# Mutating a minibinder against bacterial uridylate cyclase

The target was a bacterial uridylate cyclase.

Target sequence: MRSSHKSFDFENSLKRIDSILNDSTSYEESDDIPDIDDLTFNNGKYVNCAAIFIDLRGSTDLIKTLGKLSKSLARLYRAYISEMVAIVNSFKTCKEINIVGDCVSAMFAGDIEGAESPVIEALQASSMANAMMNVLNVKYKKKWKDFVELKAGIGVAYGRALVIKAGFSGSGIKDLVYMGDVVNKASKMCGLAYKEYTSHAICVTKEVYENAGKYIANEEKKLTYQDFLTEKNHNTFGSVYVGNFHRVYINNWAEENK

Starting binder sequence: MEDVEPSKKPDHQLQVVRNVLRNILRAVDAGKDPRADLRAWFRAVYKEGRRLLEEVRNSSEEDRIKYKQLTDEIEALQREIGRKNGVKLDN

Co-folded model of the target and the binder:
């Protein structure tokens, strides 16, 4: 969002603080993440949601190889971001997508069971993103001499959030704020993948793991997403769950076109 | 089409088989009704486990040492699940 350069008025600031803190509007349960225009600056919705974070590893070395602010670096980032966005955007329960630097994140919500449930769709998106990074590496290696393969770390969390609208009423400057641990935990899990757990692309919370066994990820072998995930004990986060799995048809293309 | 699979690196393959056997054992211990074809499902995973164990057994001494903890865990889990369910899976 762009600045509107509205003048600061301290007396109105004091009044707004009191109005916000003294508001008695009840917050409601919702199956789904609301559109921002369906919220007021006084209400909020409790939602069960999944969050995914997809972040590129080795960005500093990319700058050294391709040149800071180069056309090549810009094309690389645009391709990466565009394909990760295309993946998360393809899911029925994906409600919000955010891009910050080379990190793509998304929120999944809805009272849907089965393969289309938010937590399962986030795991499906993880498998596709992991495979798509291999496709991108094939394309990058063909385009740039001596290109060093990139890795994308993926984090997923699931749980309850309080969704509110915050910003400056009447300015058009507003956003959704997710209160609770889900967004922060997904970001933290993402930070472990391909870093602290150097061989694992995907790191998820216990709540994701507990739901990951409900649906079949591989019909031929009768495997669930839970079967792909290994428990690790982390000094700060306790139990975390790591894996390295991919959507077969996407990954097969990358293998066949090396 | 919609299928997902783990990395084909040997340690990830062994980890997945170990994880499947642990997940089966947890379901059995919790009294849960897993998939309708529990025996077929378990037999498929058991067969894959035996295949991987044989590959490690026929590999280099370095590989046998490297994967020993995982292969020992898989064998122990296969025995425990067989014992608890009265199912002979090794025949």
């Amino acid at each position: 969002m762009r600045s509107s350069h509205k003048s600061f008025d301290f007396e109105n600031s004091l009044k707004r603080i009191d109005s916000i803190l003294n508001d008695s509007t009840s917050y409601e349960e919702s199956d789904d993440i609301p559109d921002i225009d369906d919220l007021t600056f006084n209400n909020g919705k409790y939602v069960n949601c999944a969050a995914i974070f997809i972040d590129l590893r080795g960005s500093t070395d990319l700058i050294k190889t391709l040149g800071k602010l180069s056309k090549s670096l810009a094309r690389l980032y645009r391709a990466y971001i565009s394909e990760m966005v295309a993946i998360v955007n393809s899911f029925k329960t994906c409600k919000e997508i955010n891009i910050v630097g080379d990190c793509v994140s998304a929120m999944f919500a809805g009272d849907i069971e089965g393969a289309e449930s938010p937590v399962i769709e986030a795991l499906q998106a993880s498998s596709m993103a992991n495979a798509m990074m291999n496709v991108l590496n094939v394309k990058y290696k063909k385009k740039w001499k001596d290109f060093v393969e990139l890795k994308a770390g993926i984090g997923v969390a699931y749980g309850r959030a309080l969704v509110i609208k915050a910003g400056f009423s009447g300015s058009g400057i507003k956003d959704l704020v997710y209160m609770g641990d889900v967004v922060n935990k997904a970001s933290k899990m993402c930070g472990l993948a391909y870093k602290e757990y150097t061989s694992h692309a995907i790191c998820v919370t216990k709540e994701v793991y507990e739901n990951a066994g409900k649906y079949i990820a591989n019909e031929e072998k009768k495997l669930t997403y839970q079967d792909f995930l290994t428990e690790k004990n982390h000094n700060t986060f306790g139990s975390v769950y790591v894996g390295n799995f991919h959507r077969v048809y996407i990954n097969n293309w990358a293998e066949e076109n090396k | 089409m919609e299928d997902v699979e783990p990395s084909k690196k040997p340690d990830h393959q062994l980890q997945v088989v170990r994880n499947v056997l642990r997940n089966i054992l947890r379901a059995v211990d919790a009294g849960k009704d897993p998939r309708a074809d529990l025996r077929a499902w378990f037999r498929a995973v058991y067969k894959e486990g035996r295949r991987l164990l044989e590959e490690v057994r026929n590999s280099s001494e370095e590989d046998r040492i490297k994967y020993k903890q995982l292969t020992d865990e898989i064998e122990a889990l296969q025995r425990e699940i067989g014992r608890k369910n009265g199912v002979k899976l090794d025949n």

All structures here were computer models, and the effects on binding were predicted from them rather than measured.

## P6V + Q15M

The first variant, P6V + Q15M, was predicted to bind about as well as the starting design, which remained the baseline. P6, in the binder's short strand, rested against the target's F228. Valine kept that contact and reached F245 too, but nearby the binder's V4 lost touch with target residues H246 and R247, and its S7 lost a backbone hydrogen bond to N244. Gains and losses may have cancelled. In the binder's first helix, Q15 had only grazed the target's H200 and T230, and methionine made no lasting contact.

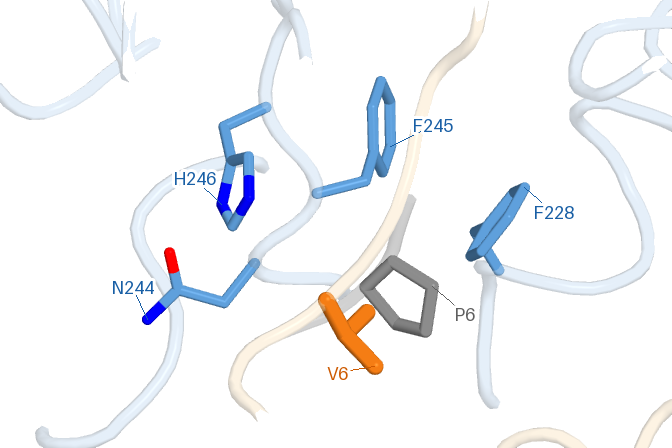
P6V beside target residues F228, N244, F245 and H246, with the old side chain in gray, the new one in orange and the target's residues in blue. The close-ups each come from a single predicted structure, whose polar contacts are dashed; the description keeps to bonds found in a majority of the models.

## D3E + V4I

D3E + V4I underperformed the baseline in silico. Glutamate preserved the contacts of the binder's loop residue D3 with the target's N218, E219 and V248. Next door, strand residue V4 nestled among target side chains including A217, Y225, F228 and F245. Isoleucine retained most of this packing but lost H246. Its extra carbon may have fitted this largely hydrophobic pocket less well, though neither mutation was tried alone.

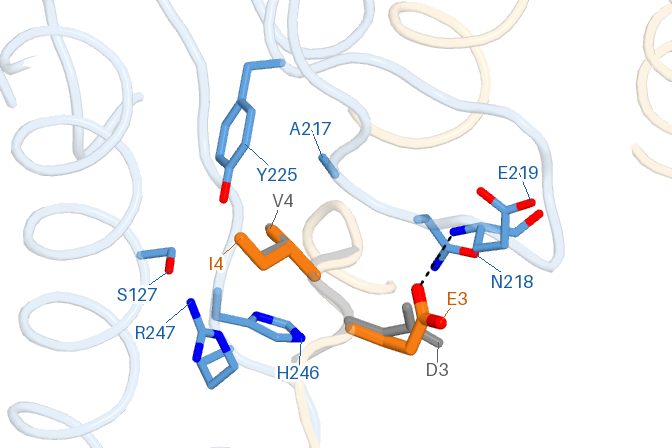
D3E and V4I with target residues including A217, N218, Y225 and H246.

## S7Y

S7Y was expected to reduce affinity. In the loop after the binder's strand, serine and tyrosine both lay against the target's N244 and made a backbone hydrogen bond with it. The ring found no new partner, while the binder's Q15 gained a hydrogen bond to the target's T230. These contacts did not explain the decline.

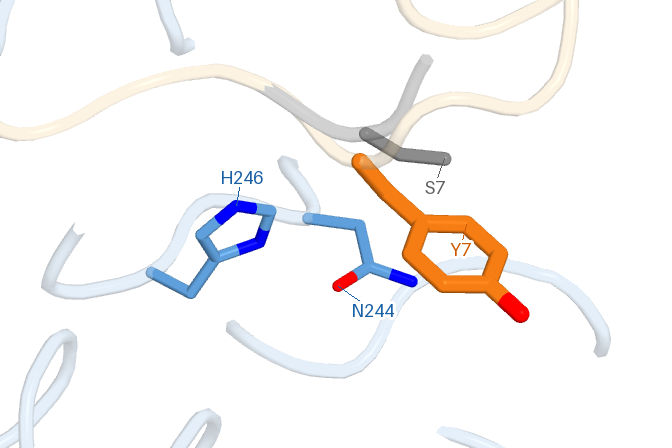
S7Y next to target residues N244 and H246.

## N19R

With N19R, the binder was predicted to bind far more weakly. From the first helix, N19 had hydrogen-bonded to the target's T230 and to the backbone of D227 and L229. A compact amide suits such a site because it can both donate and accept hydrogen bonds. Arginine's long, donor-only side chain probably could not reproduce that network, but the variant could not be placed reliably on the target.

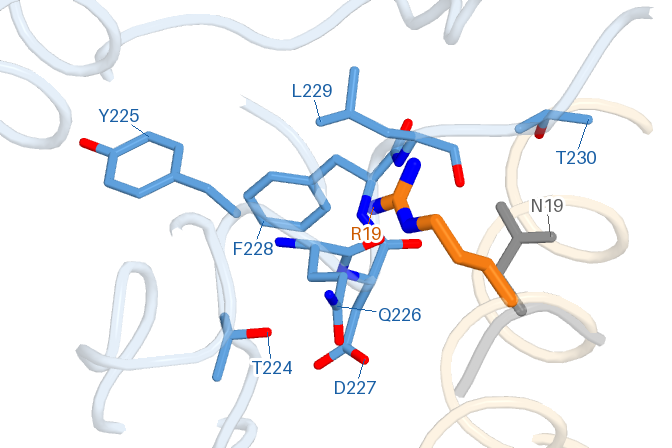
N19R laid onto the baseline's pose, near target residues D227, L229 and T230.

## D3Y + R35L

The D3Y + R35L variant was predicted to bind worse. At binder position 3, tyrosine kept the backbone bond to the target's V248 and added packing against E220, but gave up aspartate's hydrogen bond to the E219 backbone. In the second helix, R35 had brushed the target's I216 and K222, whereas leucine had no stable partner. The binder's V16 also picked up contact with the target's L223. Either mutation could have caused the drop.

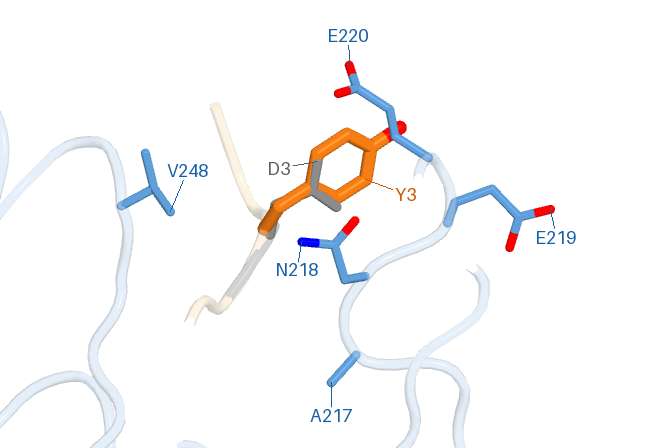
D3Y among target residues N218, E219, E220 and V248.

## N23R

N23R was predicted to bind more tightly and became the new baseline. N23, on the binder's first helix, had made a hydrogen bond to the target's D227. Arginine formed a salt bridge with that aspartate and also hydrogen-bonded to the backbone of the target's K222. Positive charge and longer reach likely helped together, letting the side chain serve both partners.

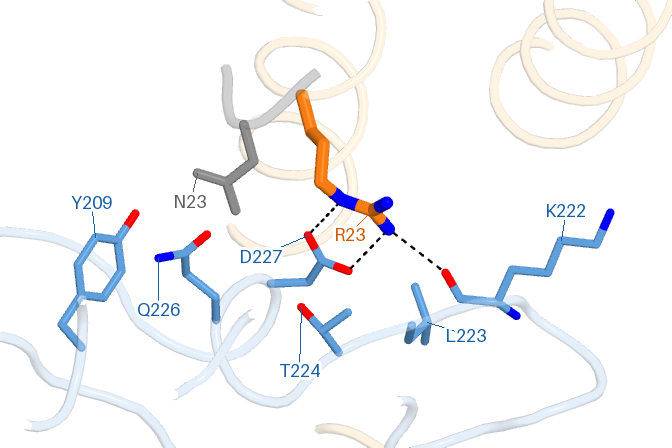
N23R with target residues including K222 and D227.

## M1S + E5L

Added to the N23R baseline, M1S + E5L was expected to reduce affinity sharply. The binder's terminal M1 had leaned on the target's Y249, a contact serine did not maintain. In this baseline, strand residue E5 formed a salt bridge with the target's K221. Leucine lost it, while keeping the backbone bond to H246 and the packing against V248.

Elsewhere, the binder's V4 lost contact with the target's H246, although its H12 gained a hydrogen bond to N244 and its D37 a salt bridge to K222. A looser hold at the N-terminus was a plausible cause, with neither mutation singled out.

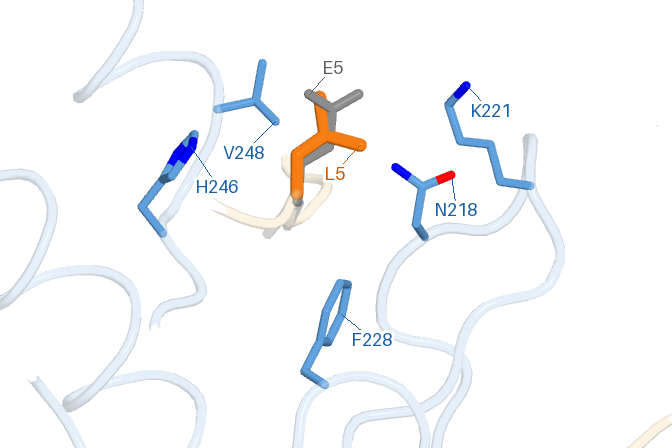
E5L near target residues K221, H246 and V248.

## D3Q + E5H

D3Q + E5H underperformed by a wide margin in silico. Both new side chains hydrogen-bonded to the target's N218, and the backbone pairing survived, but the links to its E219 and K221 disappeared. The binder's first helix was affected too: H12 lost packing against the target's S199, Q15 switched its hydrogen bond from H200 to T230, and N19 lost its own bond to T230. The penalty may have reflected this wider rearrangement.

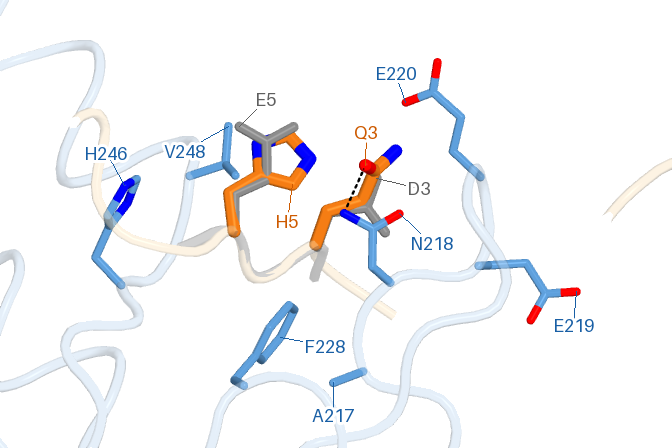
D3Q and E5H alongside target residues N218, E219, H246 and V248.

## E5Q + R18N

Predicted binding was essentially unchanged by E5Q + R18N, and the pair was not carried forward. Glutamine at binder position 5 lost the salt bridge to the target's K221 but added a hydrogen bond and packing with H246. This suggested that the charge was dispensable if other contacts compensated. On the first helix, R18 had only skimmed the target's T230, so little was lost when asparagine failed to engage.

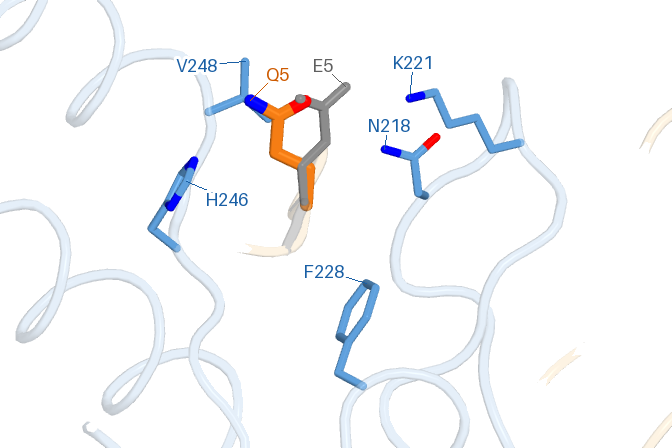
E5Q with target residues K221, H246 and V248.

## E2D

E2D came out roughly level with the baseline in silico and was not kept. The binder's loop residue E2 had formed a salt bridge with the target's R247, while the shorter aspartate made only glancing contact with R247 and A217. That bridge apparently contributed little, as is common for charge pairs near a flexible chain end.

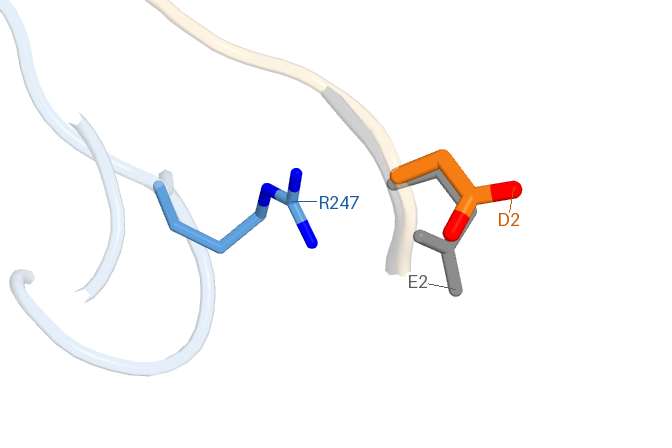
E2D beside target residue R247.

## D3G + D11E

The pair D3G + D11E was expected to enhance affinity, and it joined N23R in the baseline. Glycine shed D3's contacts with the target's N218 and E219 but kept the backbone bond to V248. On the binder's first helix, D11 had scarcely reached the target's S199, and the longer glutamate made a hydrogen bond to it. Its neighbor H12 lost packing against the target's H200.

The new bond may have helped, as may glycine's flexibility or the removal of a negative charge near the target's E219 and E220. No variant separated these possibilities.

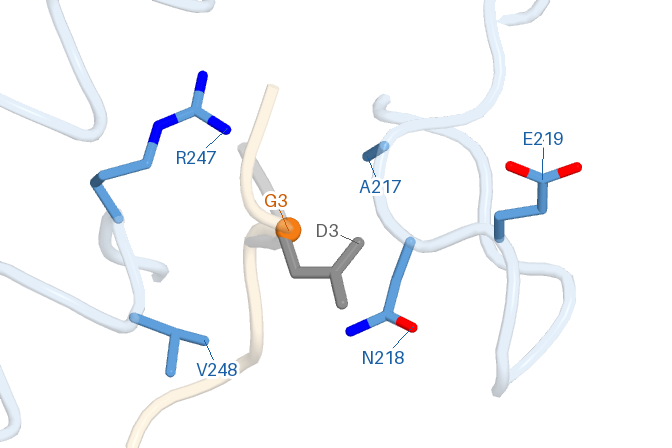
D3G near target residues N218, E219 and V248.

## E11N + H12N

Against the updated baseline, E11N + H12N was predicted to bind much worse. The binder's E11 had hydrogen-bonded to the target's S199, while H12 bonded to that residue's backbone and lay against the target's N244. Both asparagines made only marginal contact. Although polar, they were probably too short to secure this end of the helix.

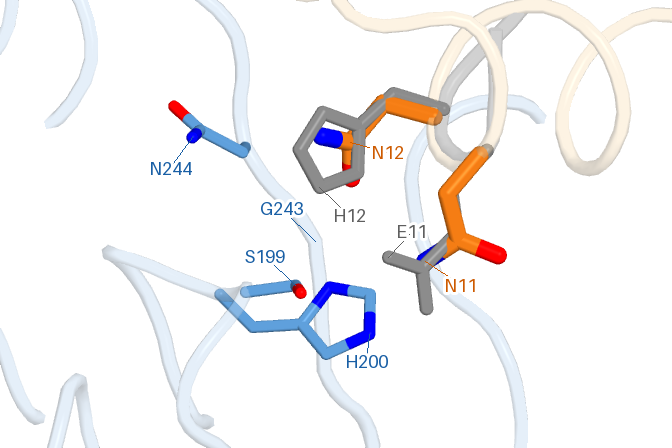
E11N and H12N with target residues S199, H200 and N244.

## P6H

P6H was predicted to bind more weakly. Histidine still met the target's F228, as proline had, but the binder's V4 lost its contact with the target's R247. Since valine had been tolerated at position 6 despite a similar loss, histidine's greater bulk or polarity may have been the problem beside an aromatic patch.

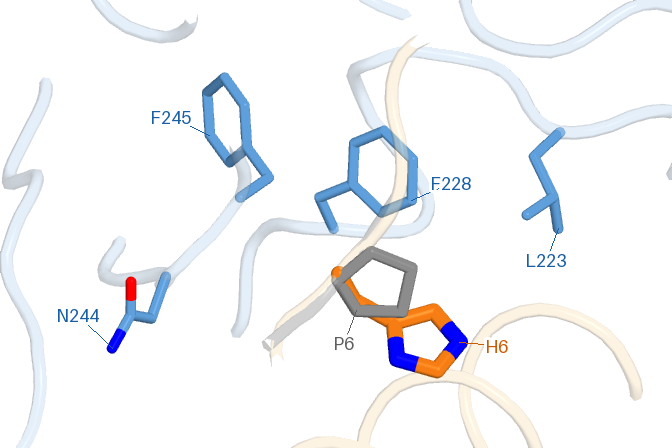
P6H among target residues L223, F228, N244 and F245.

## E11M + R23Y

A large reduction in affinity was expected for E11M + R23Y. No dependable bound arrangement emerged, leaving the new contacts unknown. Chemically, methionine is a poor substitute in E11's hydrogen bond to the target's S199, and tyrosine lacks the charge that paired R23 with the target's D227. Either or both could have loosened the binder's first helix.

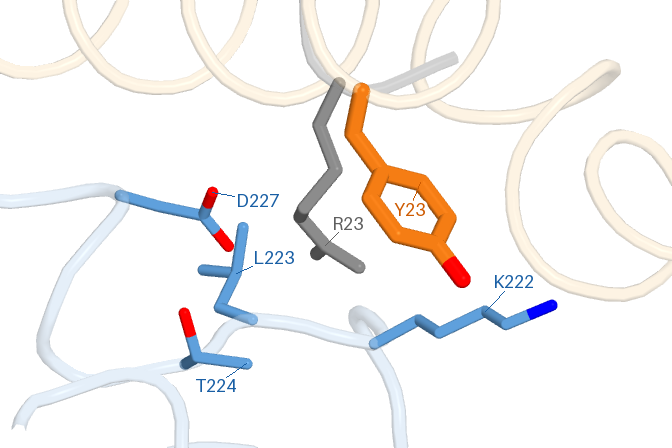
R23Y superimposed on the baseline's pose, with target residues K222, L223, T224 and D227.

## P6K + R23K

P6K + R23K greatly underperformed the baseline in silico. Its position on the target was also uncertain, so any explanation was tentative. Lysine at binder position 6 would bring a charge to where proline had met the target's F228. At position 23 it kept the positive charge but lacked arginine's branched head, which may have been needed to engage the target's D227 and K222 together.

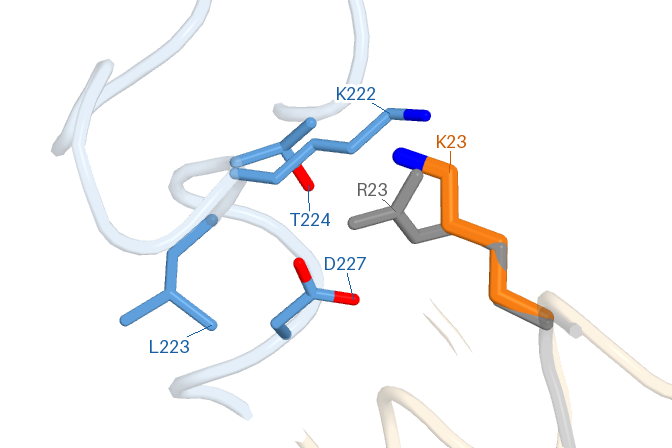
R23K overlaid on the baseline's pose, near target residues K222 and D227.

## The final design: D3G + D11E + N23R

The best design in the series carried D3G + D11E + N23R. It was predicted to bind far better than the start, and its interface was modelled with confidence.

Final binder sequence: MEGVEPSKKPEHQLQVVRNVLRRILRAVDAGKDPRADLRAWFRAVYKEGRRLLEEVRNSSEEDRIKYKQLTDEIEALQREIGRKNGVKLDN

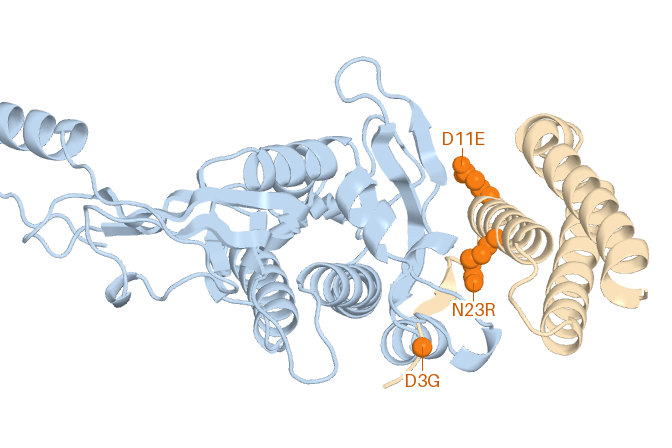
The whole final complex, with the target in pale blue, the binder in pale orange and D3G, D11E and N23R as orange spheres.

## What this target wants from a binder

The predictions favored a short extended segment, binder positions 3 to 7, whose backbone paired with the target's V248, H246 and N244. Compact hydrophobic side chains suited it: valine at 4 in the pocket around the target's Y225, F228 and F245, and proline or possibly valine at 6. Position 5 accommodated glutamate or glutamine, and position 3 needed no side chain.

Along the first helix, the models preferred polar groups with suitable reach. These were glutamate at 11 and histidine at 12 for the target's S199, asparagine at 19 for its D227, L229 and T230, and arginine at 23 for its D227 and K222. The binder's V16 and V20 supplied packing between them.

The clearest things to avoid, each predicted to weaken binding on its own, were histidine at 6, tyrosine at 7 and especially arginine at 19. Paired mutations also argued, less directly, against enlarging V4, placing leucine or histidine at 5, shortening E11 and H12, or replacing R23 with tyrosine or lysine.